# Fitting a helical minibinder to a MarR regulator

Look first at one lysine on our target, a MarR-family DNA-binding transcriptional regulator from Microbacteriaceae. It touches a phenylalanine of the starting minibinder, pairs with an aspartate and hydrogen-bonds to a loop's backbone.

Here is the target: MNEALNDDLRIALMRIVRRMRFERADDDISDGHLSALFVLWKEGAQTLGSLSEHERVTPPSMNRTVNALVESGLVTRTTSPDDGRKVLIEATDAGLEIARETKRRRAAWFARQLEALPPDERDALAAAAPILRKLADS

And here is our 77-residue starting binder: SDDEEFEELDEALREAVEVIEKVVDKIESGEATASRPLLDLMKVLLAVFYELAGGNREIQDRSASAGRRVAKLLEKS

Predicted structure:
């Protein structure tokens, strides 16, 4: 029996996941809008088609998301240098800042939650890591 | 710098996801068994990794995929 795994730890981690989703630079941005900004931040400019593939949504659905982001000043559309008929979607500085700040807030919040755990809960979490590694390597 | 910190975080997340993927591989092949509490923990950890990995498609896709595999194992346990 894995004594390092208990209901209190599992429940605490579930609450952490739920709370983490609320850590974002702009409370009014939807999850879908934020997800698109993350892709543009890390992958750079995208066509509508490639962004739709990244987000696993239809191009009409992604077009609506992009229109909303353009209206909010978070992305722009430009003409592709490789094909004048293709449109590239690119994050603005404001859009990049939202993506970076959200990731920073989530990482910092999570680190604080780990540091705030009671010693017994921190020890239980630390004990789970070698169990998982042993199983992975066996 | 912020970029270096994000890269360090992502590398740690990638390593953690890989460990869980190997555990799931072994459970699926029958080489290992896992209790329900361990499977629950793995599923929650993958959800955490998914949220922390915002901006890293590889890590997010792998976390989500492994999470679906764990959920399927939970249905059978």
């Amino acid at each position: 029996m894995n004594e390092a795994l208990n209901d209190d730890l599992r429940i605490a981690l579930m609450r952490i996941v739920r709370r983490m989703r609320f850590e974002r630079a702009d409370d009014d941005i939807s999850d879908g809008h934020l997800s698109a900004l993350f892709v543009l931040w890390k992958e750079g400019a995208q066509t509508l088609g490639s962004l739709s593939e990244h987000e696993r949504v239809t191009p009409p659905s992604m077009n609506r998301t992009v229109n909303a982001l353009v209206e909010s000043g978070l992305v722009t559309r430009t003409t592709s240098p490789d094909d004048g008929r293709k449109v590239l979607i690119e994050a603005t500085d404001a859009g990049l800042e939202i993506a970076r700040e959200t990731k920073r807030r989530r990482a910092a919040w999570f680190a604080r939650q780990l540091e705030a755990l009671p010693p017994d809960e921190r020890d239980a979490l630390a004990a789970a890591a070698p169990i998982l590694r042993k199983l992975a390597d066996s | 710098s912020d970029d270096e910190e994000f890269e360090e975080l992502d590398e740690a997340l990638r390593e953690a996801v890989e460990v869980i993927e190997k555990v799931v591989d072994k459970i699926e092949s029958g080489e290992a068994t896992a209790s329900r509490p361990l499977l629950d923990l793995m599923k929650v950890l993958l959800a955490v990794f998914y949220e922390l990995a915002g901006g890293n498609r590889e890590i997010q896709d792998r976390s989500a995929s492994a999470g679906r595999r764990v959920a399927k194992l939970l249905e059978k346990s």

That lysine is target K103, and the site runs from there across a largely hydrophobic helical surface to the target's C-terminus. Plausible as they may look, all structures and binding effects here are computed, not measured. We compare each mutant with the baseline, the best design so far.

## D40F and E51F

On binder helix 2, D40 forms a salt bridge with target R10, while E51 touches M20 and pairs with R21 and R106. With phenylalanine at both, the modelled interaction gets stronger, and this becomes the baseline. F40 lies against target R10 and M14, F51 against M20 and R21. Covering methionines probably outweighs the lost salt bridges, though we cannot divide the credit.

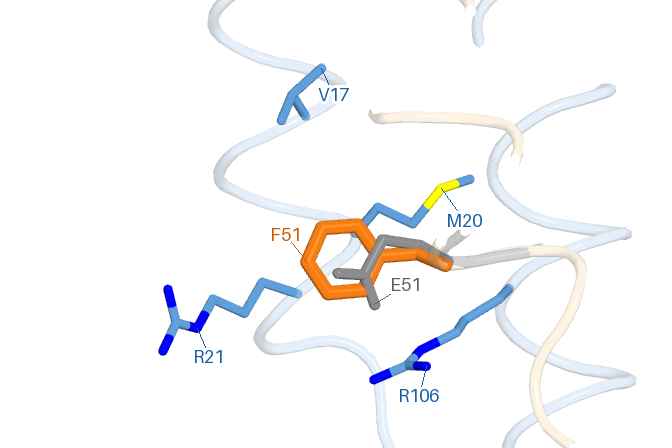
E51F beside target M20, R21 and R106, with the old side chain gray, the new one orange and target residues blue. Here and below, any dashes link polar atoms that lie close in one sampled model; a bond that most other predictions lack is treated as absent in the text.

## K26R and A47K

Binder K26, on helix 1, touches target A136 and hydrogen-bonds to the S138 backbone; A47, on helix 2, sits by V17. Together these replacements are expected to hurt, and the mutant cannot be placed reliably. Lysine may be too long and charged for the surface around V17.

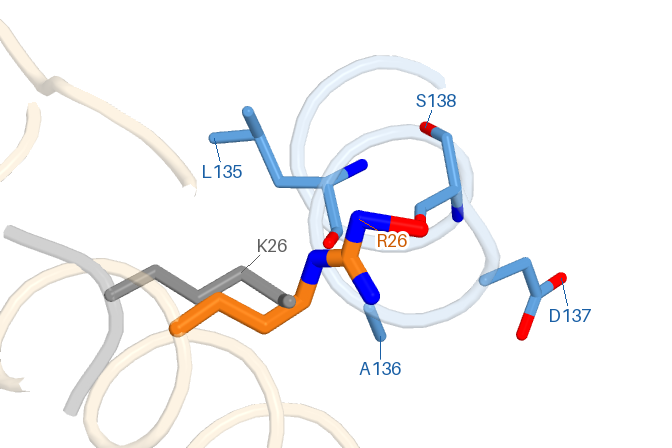
K26R near target A136 and S138.

## L38V and F51E

Here we shorten binder L38, which contacts target M1 and L132, and return F51, against M20 and R21, to glutamate. The modelled interaction weakens. The pose is uncertain, but both replacements remove hydrophobic surface, a plausible cause.

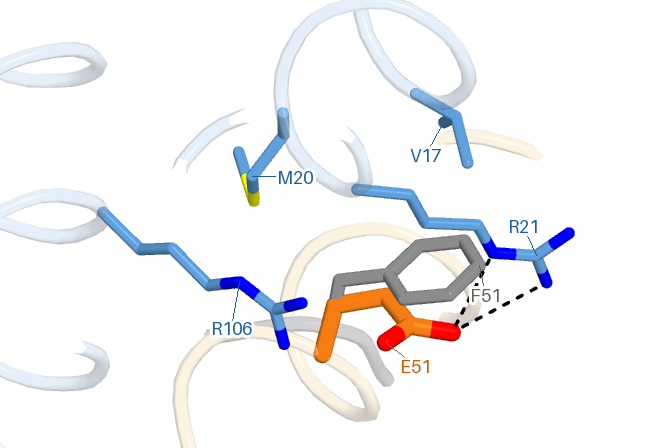
F51E near target M20 and R21.

## L9Q and G55M

Binder L9, on helix 1, only grazes target K103 and A107, as the loop residue G55 does F38 and K42. This pair is expected to hurt badly, and no dependable pose emerges. Such faint contacts don't explain it; perhaps the binder's own fold suffers.

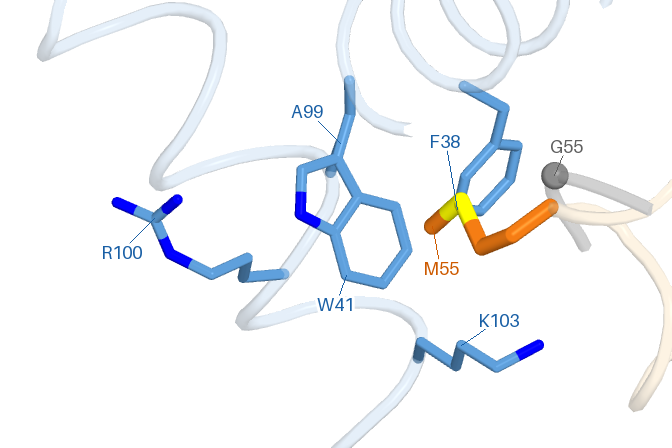
G55M laid onto the earlier design's pose, near target F38, W41 and K103.

## V19T, V48A and A53E

Binder V19 rests against target L132 and R133, V48 meets M20 and F110, and A53 brushes K103. The modelled interaction gets much weaker, leaving the placement unclear. Making one valine polar and trimming the other could loosen the hydrophobic fit on both helices.

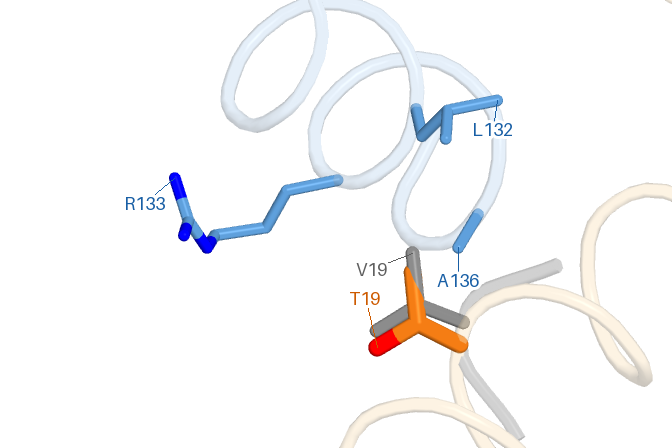
V19T near target L132, R133 and A136.

## L52F, A53N and G54P

Now to the end of binder helix 2, where L52 contacts target M20, R106, A107 and F110. Its backbone and that of G54 hydrogen-bond to K103, which A53 skims. These replacements are expected to hurt greatly, with no trustworthy pose. Proline might distort the turn, or phenylalanine might crowd its neighbours.

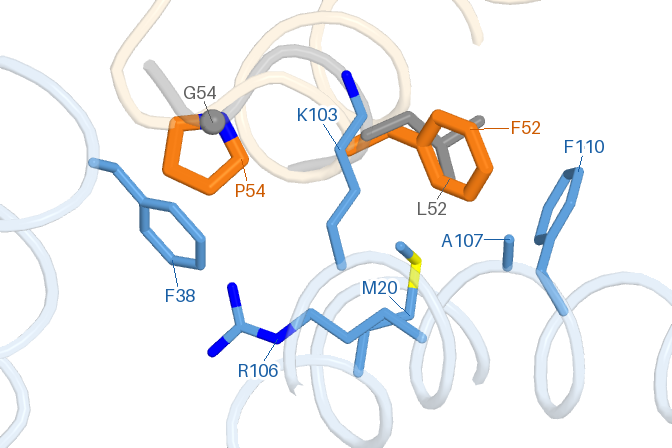
L52F and G54P near target M20, K103 and F110.

## F6L

Binder F6, on helix 1, sits among target W41, R100, K103 and R104. With leucine, the modelled interaction becomes much stronger, and we carry it forward. L6 keeps W41, K103 and R104 but releases R100, and binder L38 now reaches target I131. A smaller hydrophobic group may let the whole binder settle better.

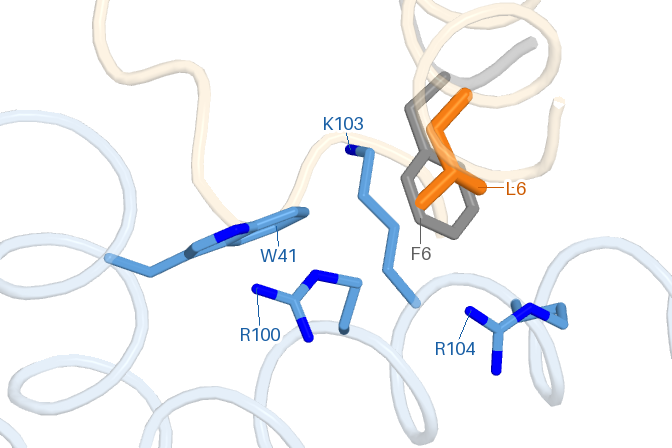
F6L among target W41, R100, K103 and R104.

## K26N

We return to binder K26, against target A136 and S138. Asparagine leaves the modelled interaction essentially unchanged, so the baseline stays. N26 still touches S138 and hydrogen-bonds to the backbone of L135 and A136, apparently an even trade.

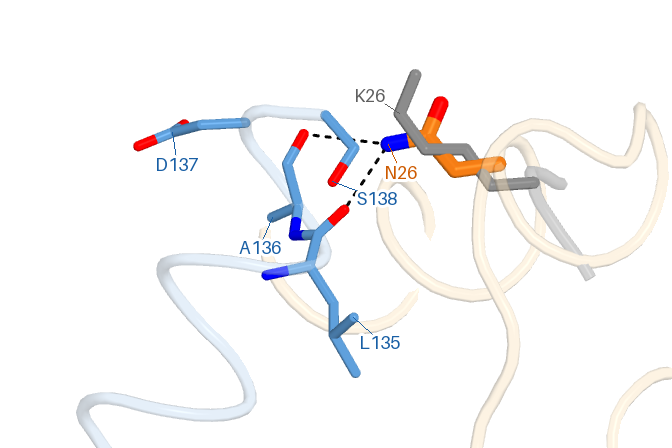
K26N beside target L135, A136 and S138.

## V23I, K26N and L38I

Binder V23 contacts target L132, L135 and A136, K26 meets A136 and S138, and L38 touches I131 and L132. This combination is expected to help, and all three enter the baseline. I23 keeps valine's partners, N26 bonds to the backbone as before, and I38 retains only I131; binder V19 loses its contacts. Since K26N alone was neutral, one or both isoleucines probably improve the fit.

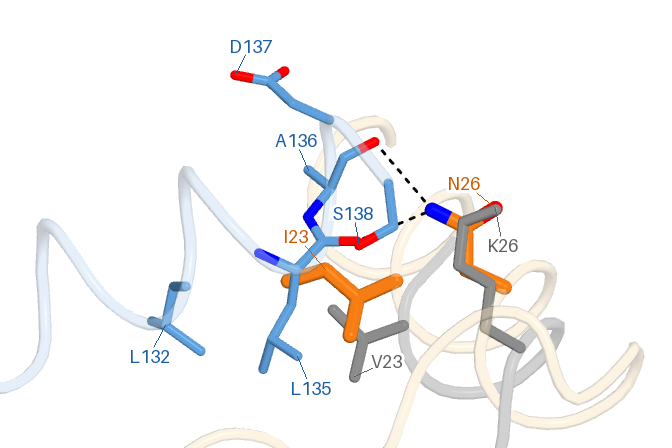
V23I and K26N along target L132, L135, A136 and S138.

## I23L

What if binder I23, against target L132, L135 and A136, becomes its isomer? The modelled interaction is far weaker, and the pose becomes doubtful. Valine and isoleucine both branch next to the backbone, so this spot seems to select for that shape.

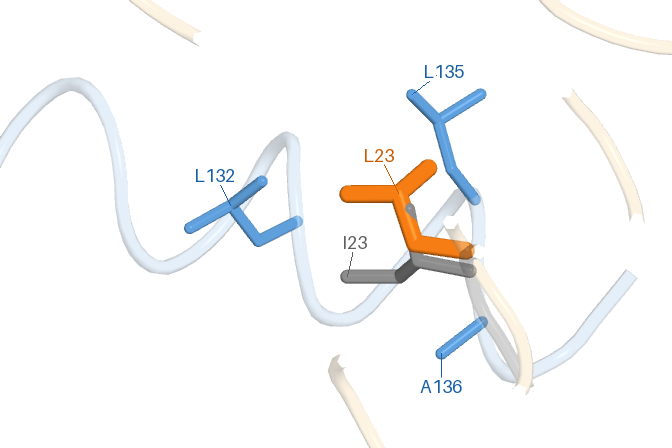
I23L near target L132, L135 and A136.

## A47H

In this baseline, binder A47 makes only glancing contact with target M20. Histidine is expected to hurt considerably. It does reach target V17, but a bulky polar ring probably suits this hydrophobic spot poorly, as lysine may have.

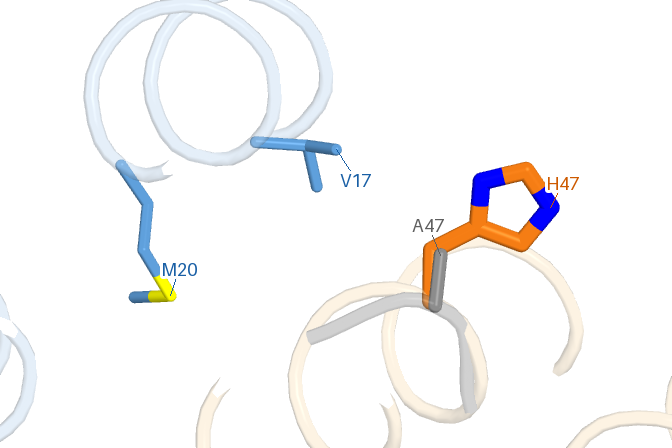
A47H beside target V17 and M20.

## V44A

Binder V44, midway along helix 2, lies against target L13 and V17. Trimming it makes the modelled interaction much weaker. A44 keeps only L13, while binder F40 shifts from target L13 and M14 to R10, and binder L41 loses L132. Valine appears to seat the whole helix.

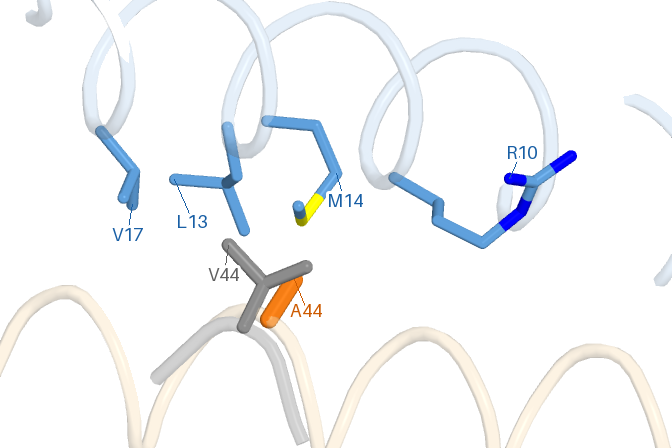
V44A beside target L13 and V17.

## D2E, N26L and L41M

Binder D2 pairs with target R104, N26 bonds to the backbone of L135 and A136, and L41 nestles among L9, L13 and L132. Expect this set to hurt substantially. No pose is convincing; leucine cannot make asparagine's hydrogen bonds, but any of the replacements could be responsible.

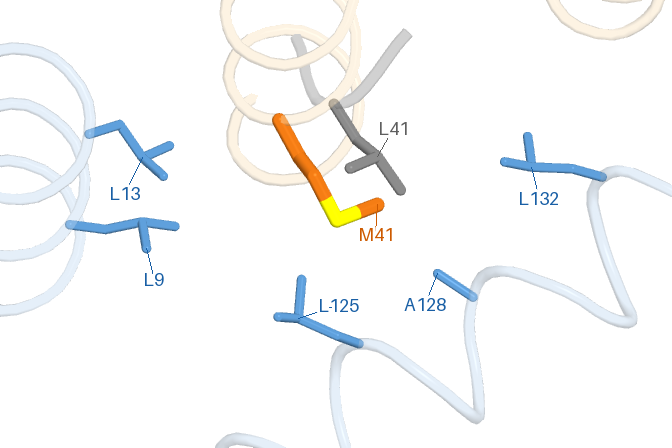
L41M near target L9, L13 and L132.

## L6M, D10S and R57K

Binder L6 touches target W41, K103 and R104, and D10 pairs with K103. On helix 3, R57 pairs with target E43 and hydrogen-bonds to H54. The modelled interaction weakens sharply, and the placement is unreliable. Serine's inability to form the K103 salt bridge is one possible cause.

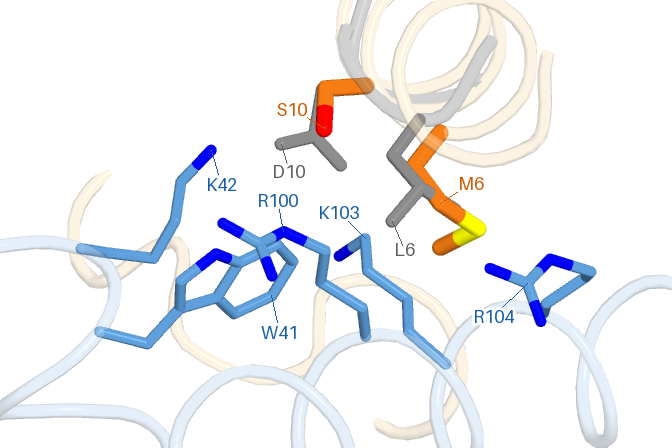
L6M and D10S laid onto the earlier design's pose, near target W41 and K103.

## L6D and I23F

Binder L6 lies by target W41, K103 and R104, and I23 by L132, L135 and A136. Replacing both is expected to hurt severely, and the binding mode is unresolved. Despite nearby positive charges, aspartate may be a poor partner for tryptophan, and phenylalanine lacks the branching that position 23 seems to prefer.

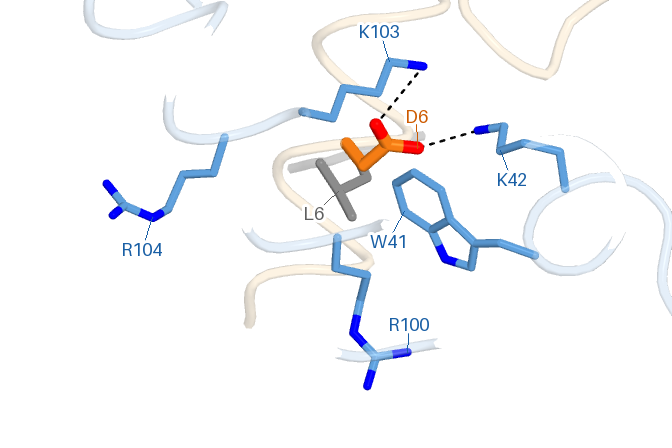
L6D near target W41, K103 and R104.

## I38L and L52D

Binder I38 touches target I131; L52 meets R106 and F110, its backbone bonded to K103. The modelled interaction gets far weaker, without a clear pose. Earlier baselines tolerated L38, so suspicion falls mainly on placing a charge beside F110.

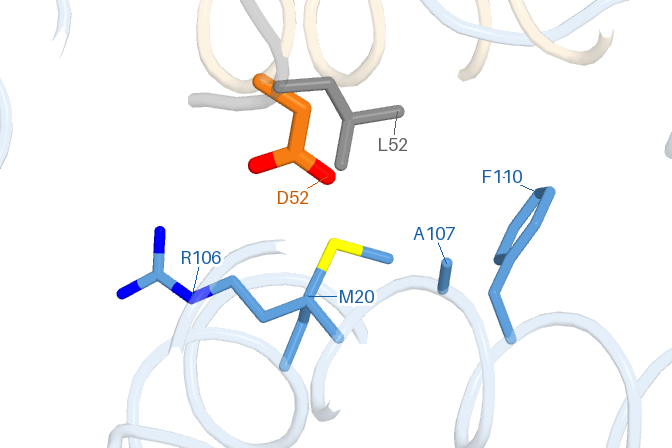
L52D near target R106 and F110.

## R14E and F51E

Binder R14 has no lasting target contact, whereas F51 now spans target M20, E23, R24, R106 and W109. This mutant is expected to hurt a great deal, and its position is uncertain. Losing the ring is the likelier cause, though reversing the charge at 14 could also matter.

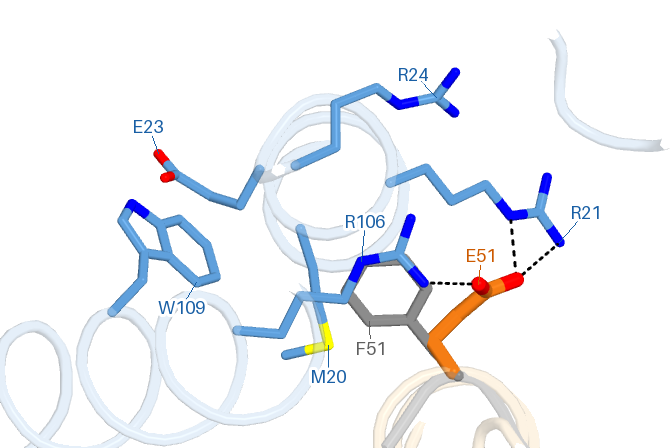
F51E near target M20, R24, R106 and W109.

## What this target wants

The best design carries F6L, V23I, K26N, L38I, D40F and E51F. Its interface is confidently modelled, and its predicted binding is much stronger than the starting binder's.

Its sequence is: SDDEELEELDEALREAVEVIEKIVDNIESGEATASRPILFLMKVLLAVFYFLAGGNREIQDRSASAGRRVAKLLEKS

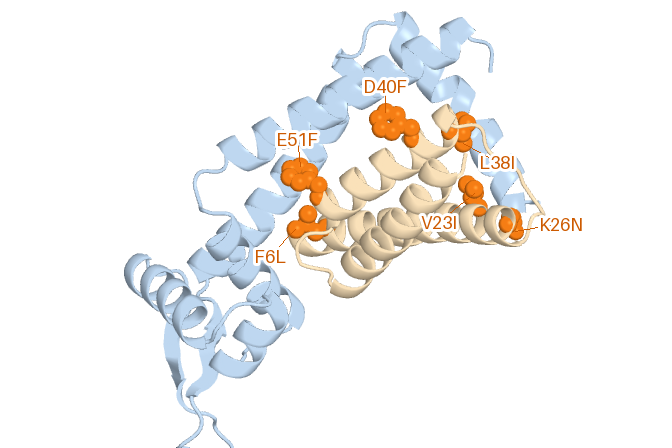
The final complex, with the target pale blue, the binder pale orange and side chains that differ from the start as orange spheres.

The predictions favor a hydrophobic face on binder helix 2: F40, L41, V44 and V48 along target L13, M14, V17 and M20, then F51 and L52 toward W109 and F110. On helix 1, they favor leucine at 6 beside target W41, and a beta-branched residue at 23 against L132, L135 and A136, with binder I38 nearby on I131.

Around this core, the favored design keeps polar partners: binder D2, D3 and D10 for target R104, R100 and K103 respectively, and binder R57 for target E43. Lysine or asparagine serves at 26, and the backbone at 52 and 54 bonds to target K103.

The clearest things to avoid in the binder are leucine at 23, histidine at 47 and alanine at 44. Acidic residues at 6, 51 or 52 and proline at 54 also look unfavorable, though that evidence comes only from combined replacements.